# Design review: a minibinder against a DUF721 domain-containing protein

The target is a DUF721 domain-containing protein from Acidimicrobiia.

Target sequence: MTVSAGDEPIELADALERVLGSLGAPPADLLSTVFHRWEEVVGADVARHCRPAAVEGDRLVIVASDSMWASEVRWLAEQVLERVNELSSTDRLTSIAVRVRPVAD

Starting binder sequence: SNVEKFSLKELEEAADIAMRRARRIIDKHGVPESVFPLLEKLLKEGTPEAREAVFDAAFALGDKEAAWKLFVVGNQIFELGKALKEKKALLQ

In silico complex, binder last:
Amino acid sequence: MTVSAGDEPIELADALERVLGSLGAPPADLLSTVFHRWEEVVGADVARHCRPAAVEGDRLVIVASDSMWASEVRWLAEQVLERVNELSSTDRLTSIAVRVRPVAD
Amino acid sequence: SNVEKFSLKELEEAADIAMRRARRIIDKHGVPESVFPLLEKLLKEGTPEAREAVFDAAFALGDKEAAWKLFVVGNQIFELGKALKEKKALLQ
Repeated sequence: MTVSAGDEPIELADALERVLGSLGAPPADLLSTVFHRWEEVVGADVARHCRPAAVEGDRLVIVASDSMWASEVRWLAEQVLERVNELSSTDRLTSIAVRVRPVAD
Repeated sequence: SNVEKFSLKELEEAADIAMRRARRIIDKHGVPESVFPLLEKLLKEGTPEAREAVFDAAFALGDKEAAWKLFVVGNQIFELGKALKEKKALLQ
């Protein structure tokens, strides 16, 4: 139970997972890869300027600090998707979407 | 969307389970109480904007385990909020 946050009864946890799976929610291993192994996915330079925002269906949503880094990660999209899918043992992701959210400073 | 496969009650029960998980995370890790209303809003609205507010709060935590758990449960609550909104629209 890699995503369980407590000692809920197994029956309740199974019900939640069944609903989420049928709704197309991202697998836990995919989410873990995106959050915990982000630097391995995008490399150190991109990781300092971009962060994962969401997994929506088959799309990885990334927030970049400016348009230059958004362009950089878009250019690397195929490599990023391959790396996430490989590290998470999935083939779920097929595209990225990048949003720019300037930081203060 | 696959919301047709579930009754409104089933989706509401799943949402209750996810919200109880979120409460346990907040309580166990000493997460600021201000995070829980963000999760409630996310369930109610089911929007990417509400999800981003939760993730911004999670990324600001000094406790990486808590942040990871909130990232996961936040995604679950987002999906359930979307599903509930869609289901209610179909049942009008």

Nothing here is measured: every structure and every effect on binding is a model's prediction.

## 1. V3K and L80A

Checked in silico, V3K with L80A looks like a downgrade, so the starting design remains the parent. In the parent, loop residue V3 grazes target L23, and L80 on helix 4 rests against target L20. The variant has no reliable pose, so its contacts are unknown. Shortening L80 plausibly removes useful hydrophobic contact, but V3K may also contribute.

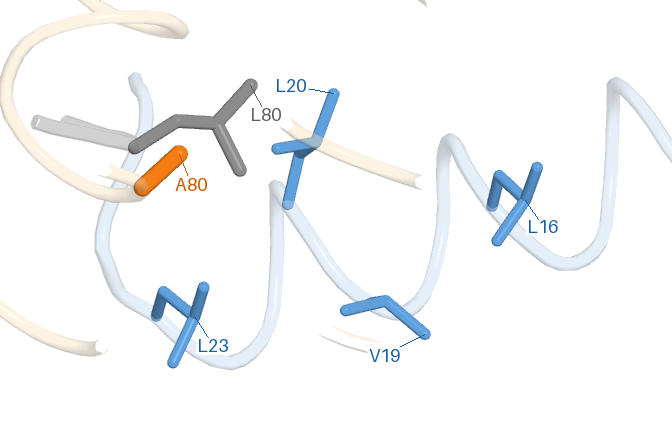
L80A beside target L16, V19, L20 and L23, with the old side chain gray, the new one orange and target residues blue. Throughout, dashed lines are the polar contacts of just the one model drawn; the text follows the consensus of the predictions, so the two can differ.

## 2. N2Q, A14I and E52Y

If you make N2Q, A14I and E52Y, predicted binding stays about the same, and the parent is kept. Binder N2 hydrogen-bonds to the backbone of target S22, whereas Q2 only brushes that area. On helix 1, I14 adds target L16 to the existing V19 contact. On helix 3, Y52 trades salt bridges with target R51, R99 and R101 for contact with V63. Added hydrophobic packing may offset the polar losses.

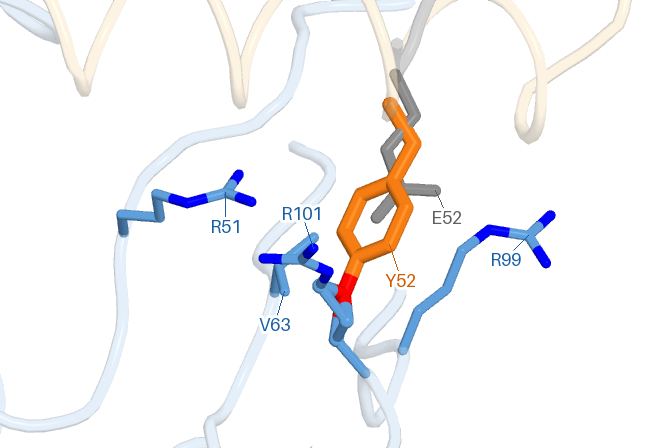
E52Y with target R51, V63, R99 and R101.

## 3. L11F and D56E

The complex bearing L11F and D56E is predicted to be looser than the parent's, and neither edit is kept. Binder L11 on helix 1 lightly touches target V19, while D56 on helix 3 forms salt bridges with target R51 and R101. The variant cannot be placed with confidence. Both edits preserve chemical character but add size, so either could spoil the fit.

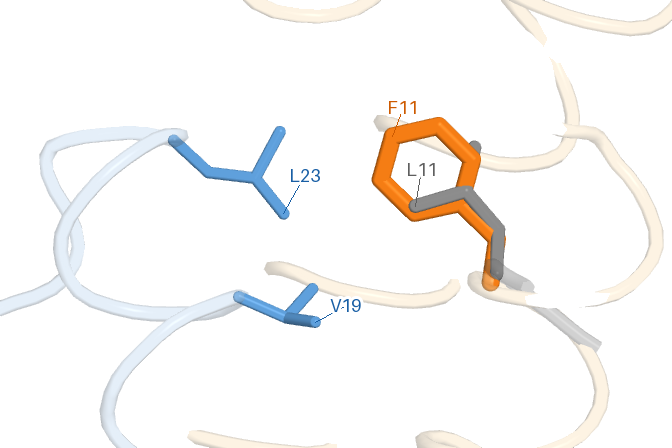
L11F with target V19 and L23.

## 4. R21M and L80F

Modelled engagement of the target by the R21M and L80F variant is essentially unchanged, and the parent stays. On helix 1, M21 gives up the salt bridge to target E8 and only skims L16. Binder F80 reaches target L16, V19 and L23 as well as L20, and binder F59 picks up target P52. The broader nonpolar contact may compensate for the lost charge pair.

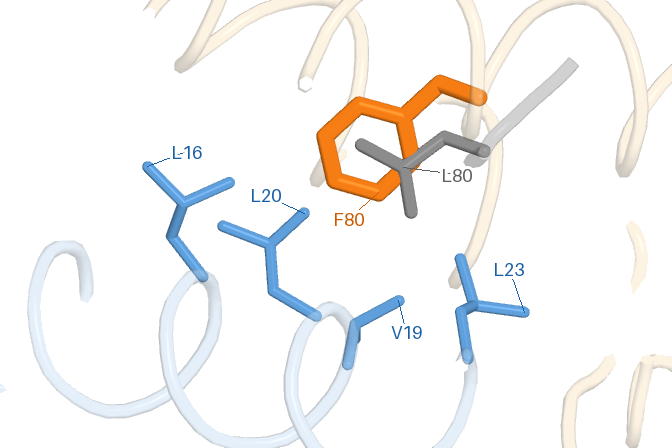
L80F with target L16, V19, L20 and L23.

## 5. F6V and N75S

In silico, F6V with N75S looks like a large upgrade, and this variant becomes the parent. In the binder's N-terminal loop, V6 keeps phenylalanine's contact with target V19 but leaves S22. On helix 4, S75 settles against target L31, which N75 only grazed, although binder W68 loses its own contact there.

Binder N2 and L11 now pack against target L23, and N2 hydrogen-bonds to its backbone. Smaller side chains may let the binder sit closer to this end of the target helix, though neither edit can be credited alone.

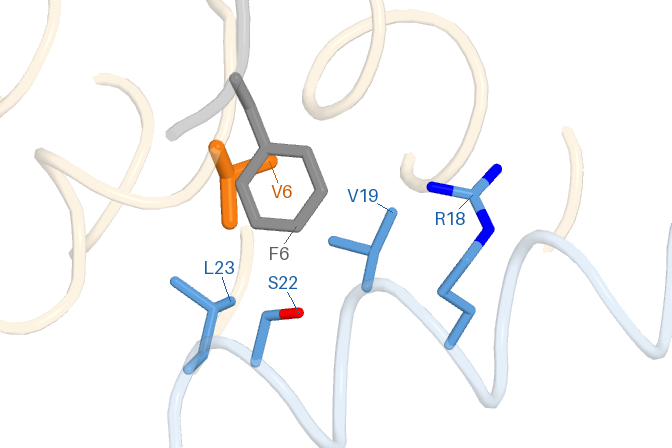
F6V with target R18, V19, S22 and L23.

## 6. L11Y and A18R

If you make L11Y and A18R, predicted binding drops sharply, so both are discarded. In the parent, these helix 1 positions meet hydrophobic residues: L11 lies against target L23 and A18 against target L16. No dependable pose emerges for the variant. Larger, more polar side chains probably suit this surface poorly, and the result echoes the earlier variant with an aromatic residue at position 11.

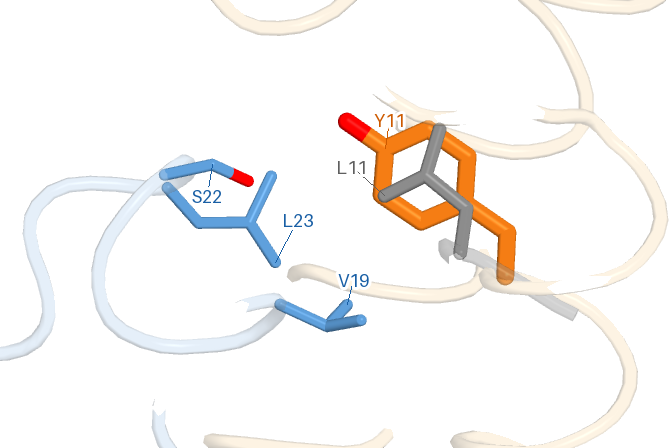
L11Y with target V19, S22 and L23.

## 7. F71I and A83L

With F71I and A83L, both on helix 4, the complex is expected to be much looser, and the parent stands. Binder I71 keeps target F35 but no longer reaches L31. Binder L83 touches target L23, as alanine did. Elsewhere, binder N2 loses its hydrogen bond to target L23, while binder V6 and L11 come off target V19 and L23. The missing ring, crowding at position 83, or both could be responsible.

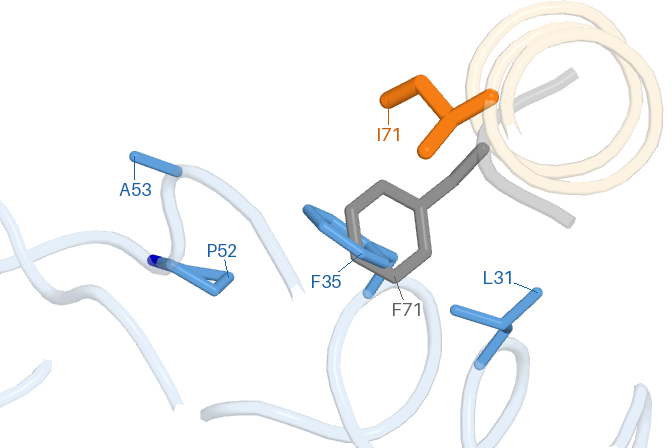
F71I with target L31, F35, P52 and A53.

## 8. R21A and F59E

Predicted engagement by the R21A and F59E variant strengthens greatly, making it the new parent. By this stage binder R21 only brushes target A13 and L16, so little is sacrificed when A21 makes no stable contact. On helix 3, E59 loses phenylalanine's contact with target F35 but stays against target R51, now with a salt bridge.

Binder F55 gains target F35 and leaves A54, and binder R51 stops packing against target E56. The new charge pair may help while F55 covers the exposed ring, but removing R21 could matter too.

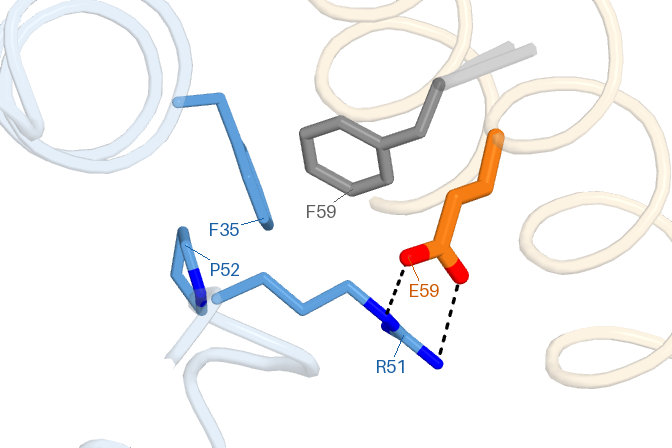
F59E with target F35, R51 and P52.

## 9. V6W and I25M

Checked computationally, V6W with I25M looks like a large downgrade and is not carried forward. In this parent, V6 touches target V19 and L23. Binder W6 keeps V19 and hydrogen-bonds to target S22, but the pose shifts, and binder positions 2, 6 and 11 all lose their packing against target L23. Position 25 on helix 1 makes no lasting contact either way. Bulk at position 6 is the likelier cause, consistent with the F6V variant.

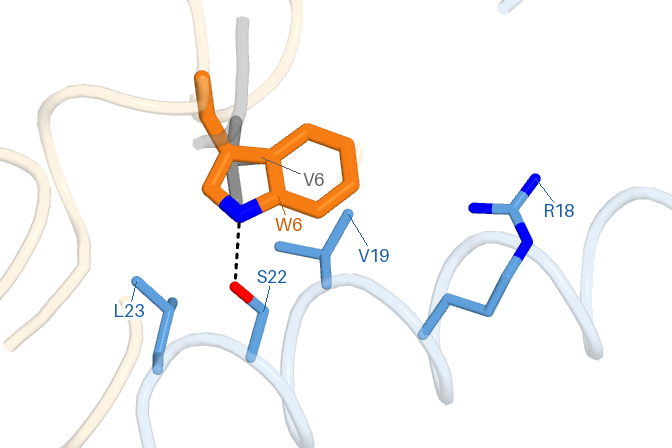
V6W with target R18, V19, S22 and L23.

## 10. E79Y and A83R

Make E79Y and A83R on helix 4, and computed binding goes down, leaving the parent in place. Binder Y79 retains target A25, adds P26 and hydrogen-bonds to the backbone of target V55 and G57. Binder R83 still meets target L23, and binder E52 gains packing against target R101. These contacts do not explain the decline, though placing a charge beside a leucine may carry a cost.

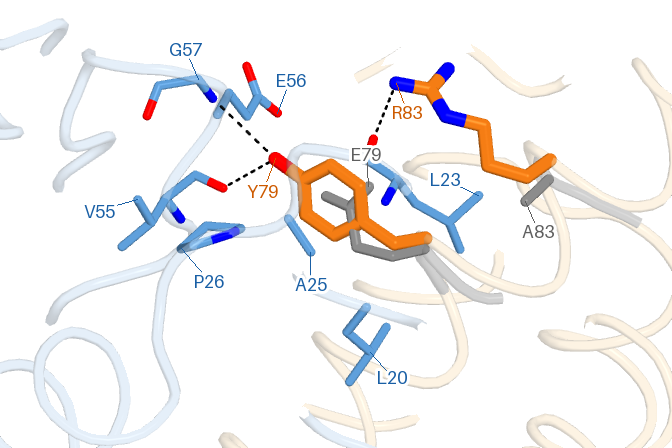
E79Y and A83R with target L23, A25, P26, V55 and G57.

## 11. F55V, E59F and W68S

The complex bearing F55V, E59F and W68S is predicted to be tighter, and this variant becomes the parent. On helix 3, binder V55 withdraws from target F35. The restored F59 gives up the salt bridge and packs against target F35, R51 and P52. On helix 4, S68 keeps tryptophan's contacts with target F35 and H36 and adds a hydrogen bond to H36.

Binder R51 gains packing against target A54 and E56, and binder E52 pairs with target R99, while binder V6 slips off target L23. One ring on helix 3 may be enough to cover target F35, but the three contributions cannot be separated.

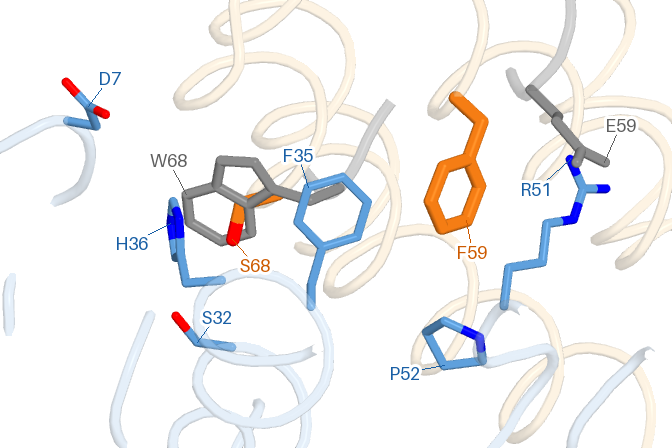
W68S and E59F with target F35, H36, R51 and P52.

## 12. K64S and F71I

Modelled engagement by the K64S and F71I variant wanes sharply, so the parent is retained. On helix 4, K64 only skims target F35 and H36, and S64 makes no stable contact. Binder F71 spans target L31, F35, P52 and A53, of which I71 keeps only F35.

Binder F59 and A67 also lose target F35, and F59 leaves P52, although binder S68 gains a hydrogen bond to the F35 backbone. Both F71I variants fare far worse, which suggests that the ring anchors this patch.

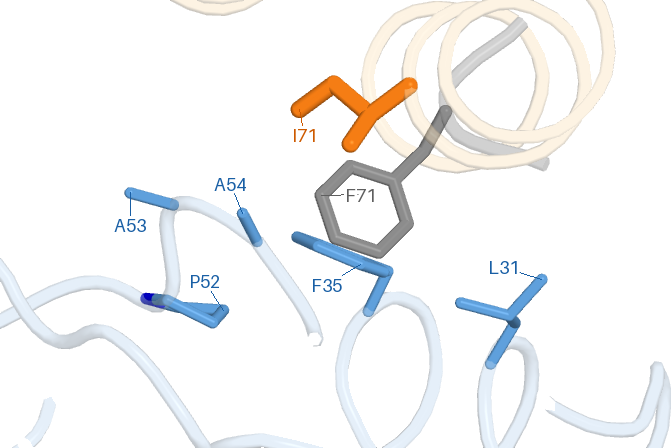
F71I with target L31, F35, P52, A53 and A54.

## 13. F59K, A60E and S68D

In silico, F59K, A60E and S68D together look like a large downgrade, and none is kept. Binder K59 loses target F35 and P52 and puts a positive charge beside target R51. Binder D68 keeps the hydrogen bond to target H36 but leaves F35. Position 60 on helix 3 has no steady partner before or after. Binder E52 also loses target R99, and binder F71 loses target P52 and A53. Repulsion and poorer coverage of target F35 are plausible causes.

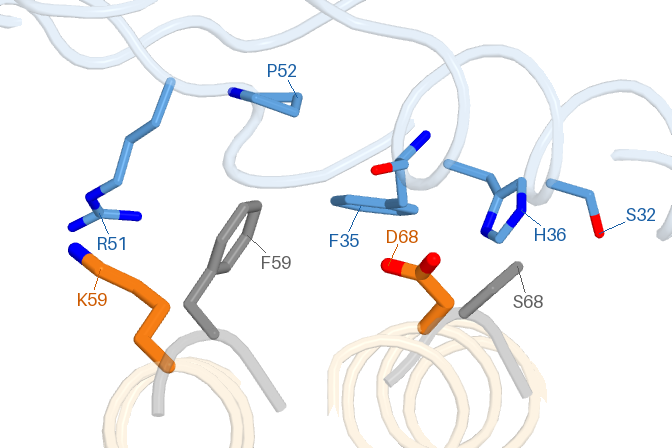
S68D and F59K with target F35, H36, R51 and P52.

## 14. K28T and F59P

If you make K28T and F59P, predicted binding falls, and the parent stays. On helix 1, T28 loses lysine's salt bridge to target D7. Binder P59 retains none of phenylalanine's contacts with target F35, R51 and P52, and proline may also distort helix 3. Either edit could account for the decline.

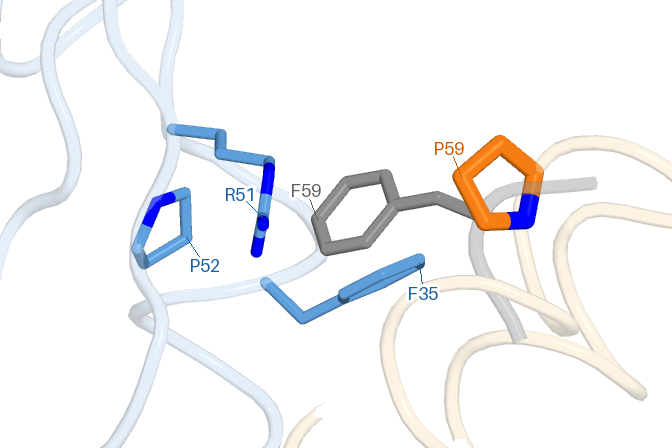
F59P with target F35, R51 and P52.

## 15. E65Y, A67Y and Q76A

With E65Y, A67Y and Q76A, all on helix 4, the complex is expected to be much looser, and the edits are dropped. Binder Y65 loses glutamate's faint contact with target H36, while A76 still touches target L20. Binder Y67 exchanges alanine's packing against target F35 for a hydrogen bond to the P52 backbone.

The pose shifts: binder V55 gains target A53, but binder F59, F71 and V72 lose target F35, P52 and A28, respectively. Tyrosine may be too large for position 67, though it is not tested alone.

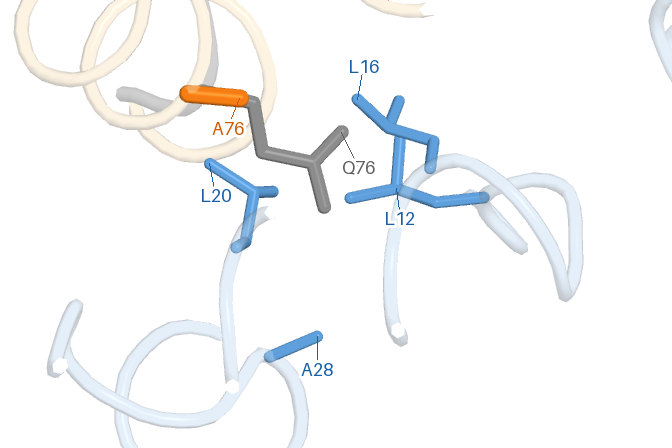
Q76A with target L12, L16, L20 and A28.

## 16. A21L and K69M

Predicted engagement by the A21L and K69M variant holds about level, and the parent is kept. Binder L21 just reaches target L16, where alanine had no stable contact. On helix 4, M69 loses lysine's salt bridge to target D7. That bridge may be worth little, or the leucine may make up for it.

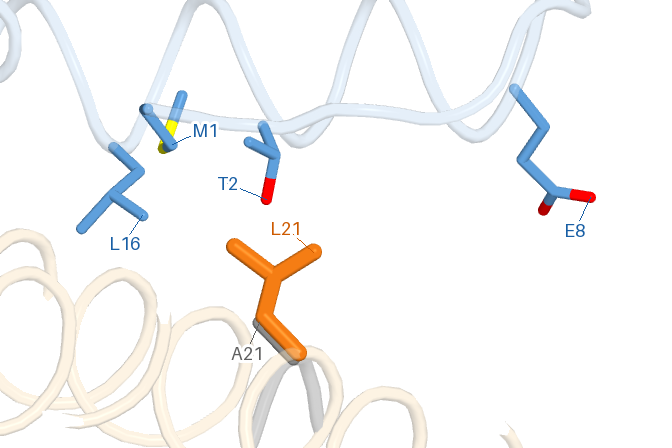
A21L with target M1, T2, E8 and L16.

## The resulting design

The best design is variant 11, predicted to bind far better than the start, with a confidently modelled interface. It carries F6V, R21A, F55V, W68S and N75S, with position 59 back at its original phenylalanine.

Final binder sequence: SNVEKVSLKELEEAADIAMRAARRIIDKHGVPESVFPLLEKLLKEGTPEAREAVVDAAFALGDKEAASKLFVVGSQIFELGKALKEKKALLQ

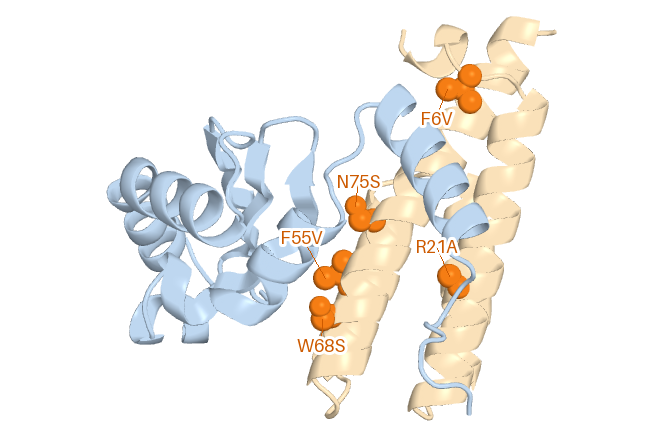
The whole final complex, with the target pale blue, the binder pale orange and side chains that differ from the start as orange spheres.

## What this target wants

Every variant combines edits, so preferences at single positions are inferences. The predictions favor covering two hydrophobic patches. Around target L31, F35 and P52, they favor phenylalanine at binder position 71, supported by F59, a small A67, and serines at 68 and 75. Glutamate at 59 also fares well in a design where binder F55 covers target F35.

Along the target helix bearing L16, V19, L20 and L23, they favor compact nonpolar binder residues: V6, L11, A18 and A83. Binder position 80 appears to want a larger hydrophobic side chain, leucine or phenylalanine.

Around these patches, the favored design sets acidic binder E52 and D56 against target R51, R99 and R101, and binder R51 against target E56. Some salt bridges appear tradable, since variants losing those at binder positions 21, 52 or 69 hold level.

The predictions argue against isoleucine at binder position 71, lysine or proline at 59, aromatic bulk at 6, 11 or 67, and large residues at 18 or 83. They favor preserving the packing around target L23 and F35 over adding hydrogen bonds at its expense.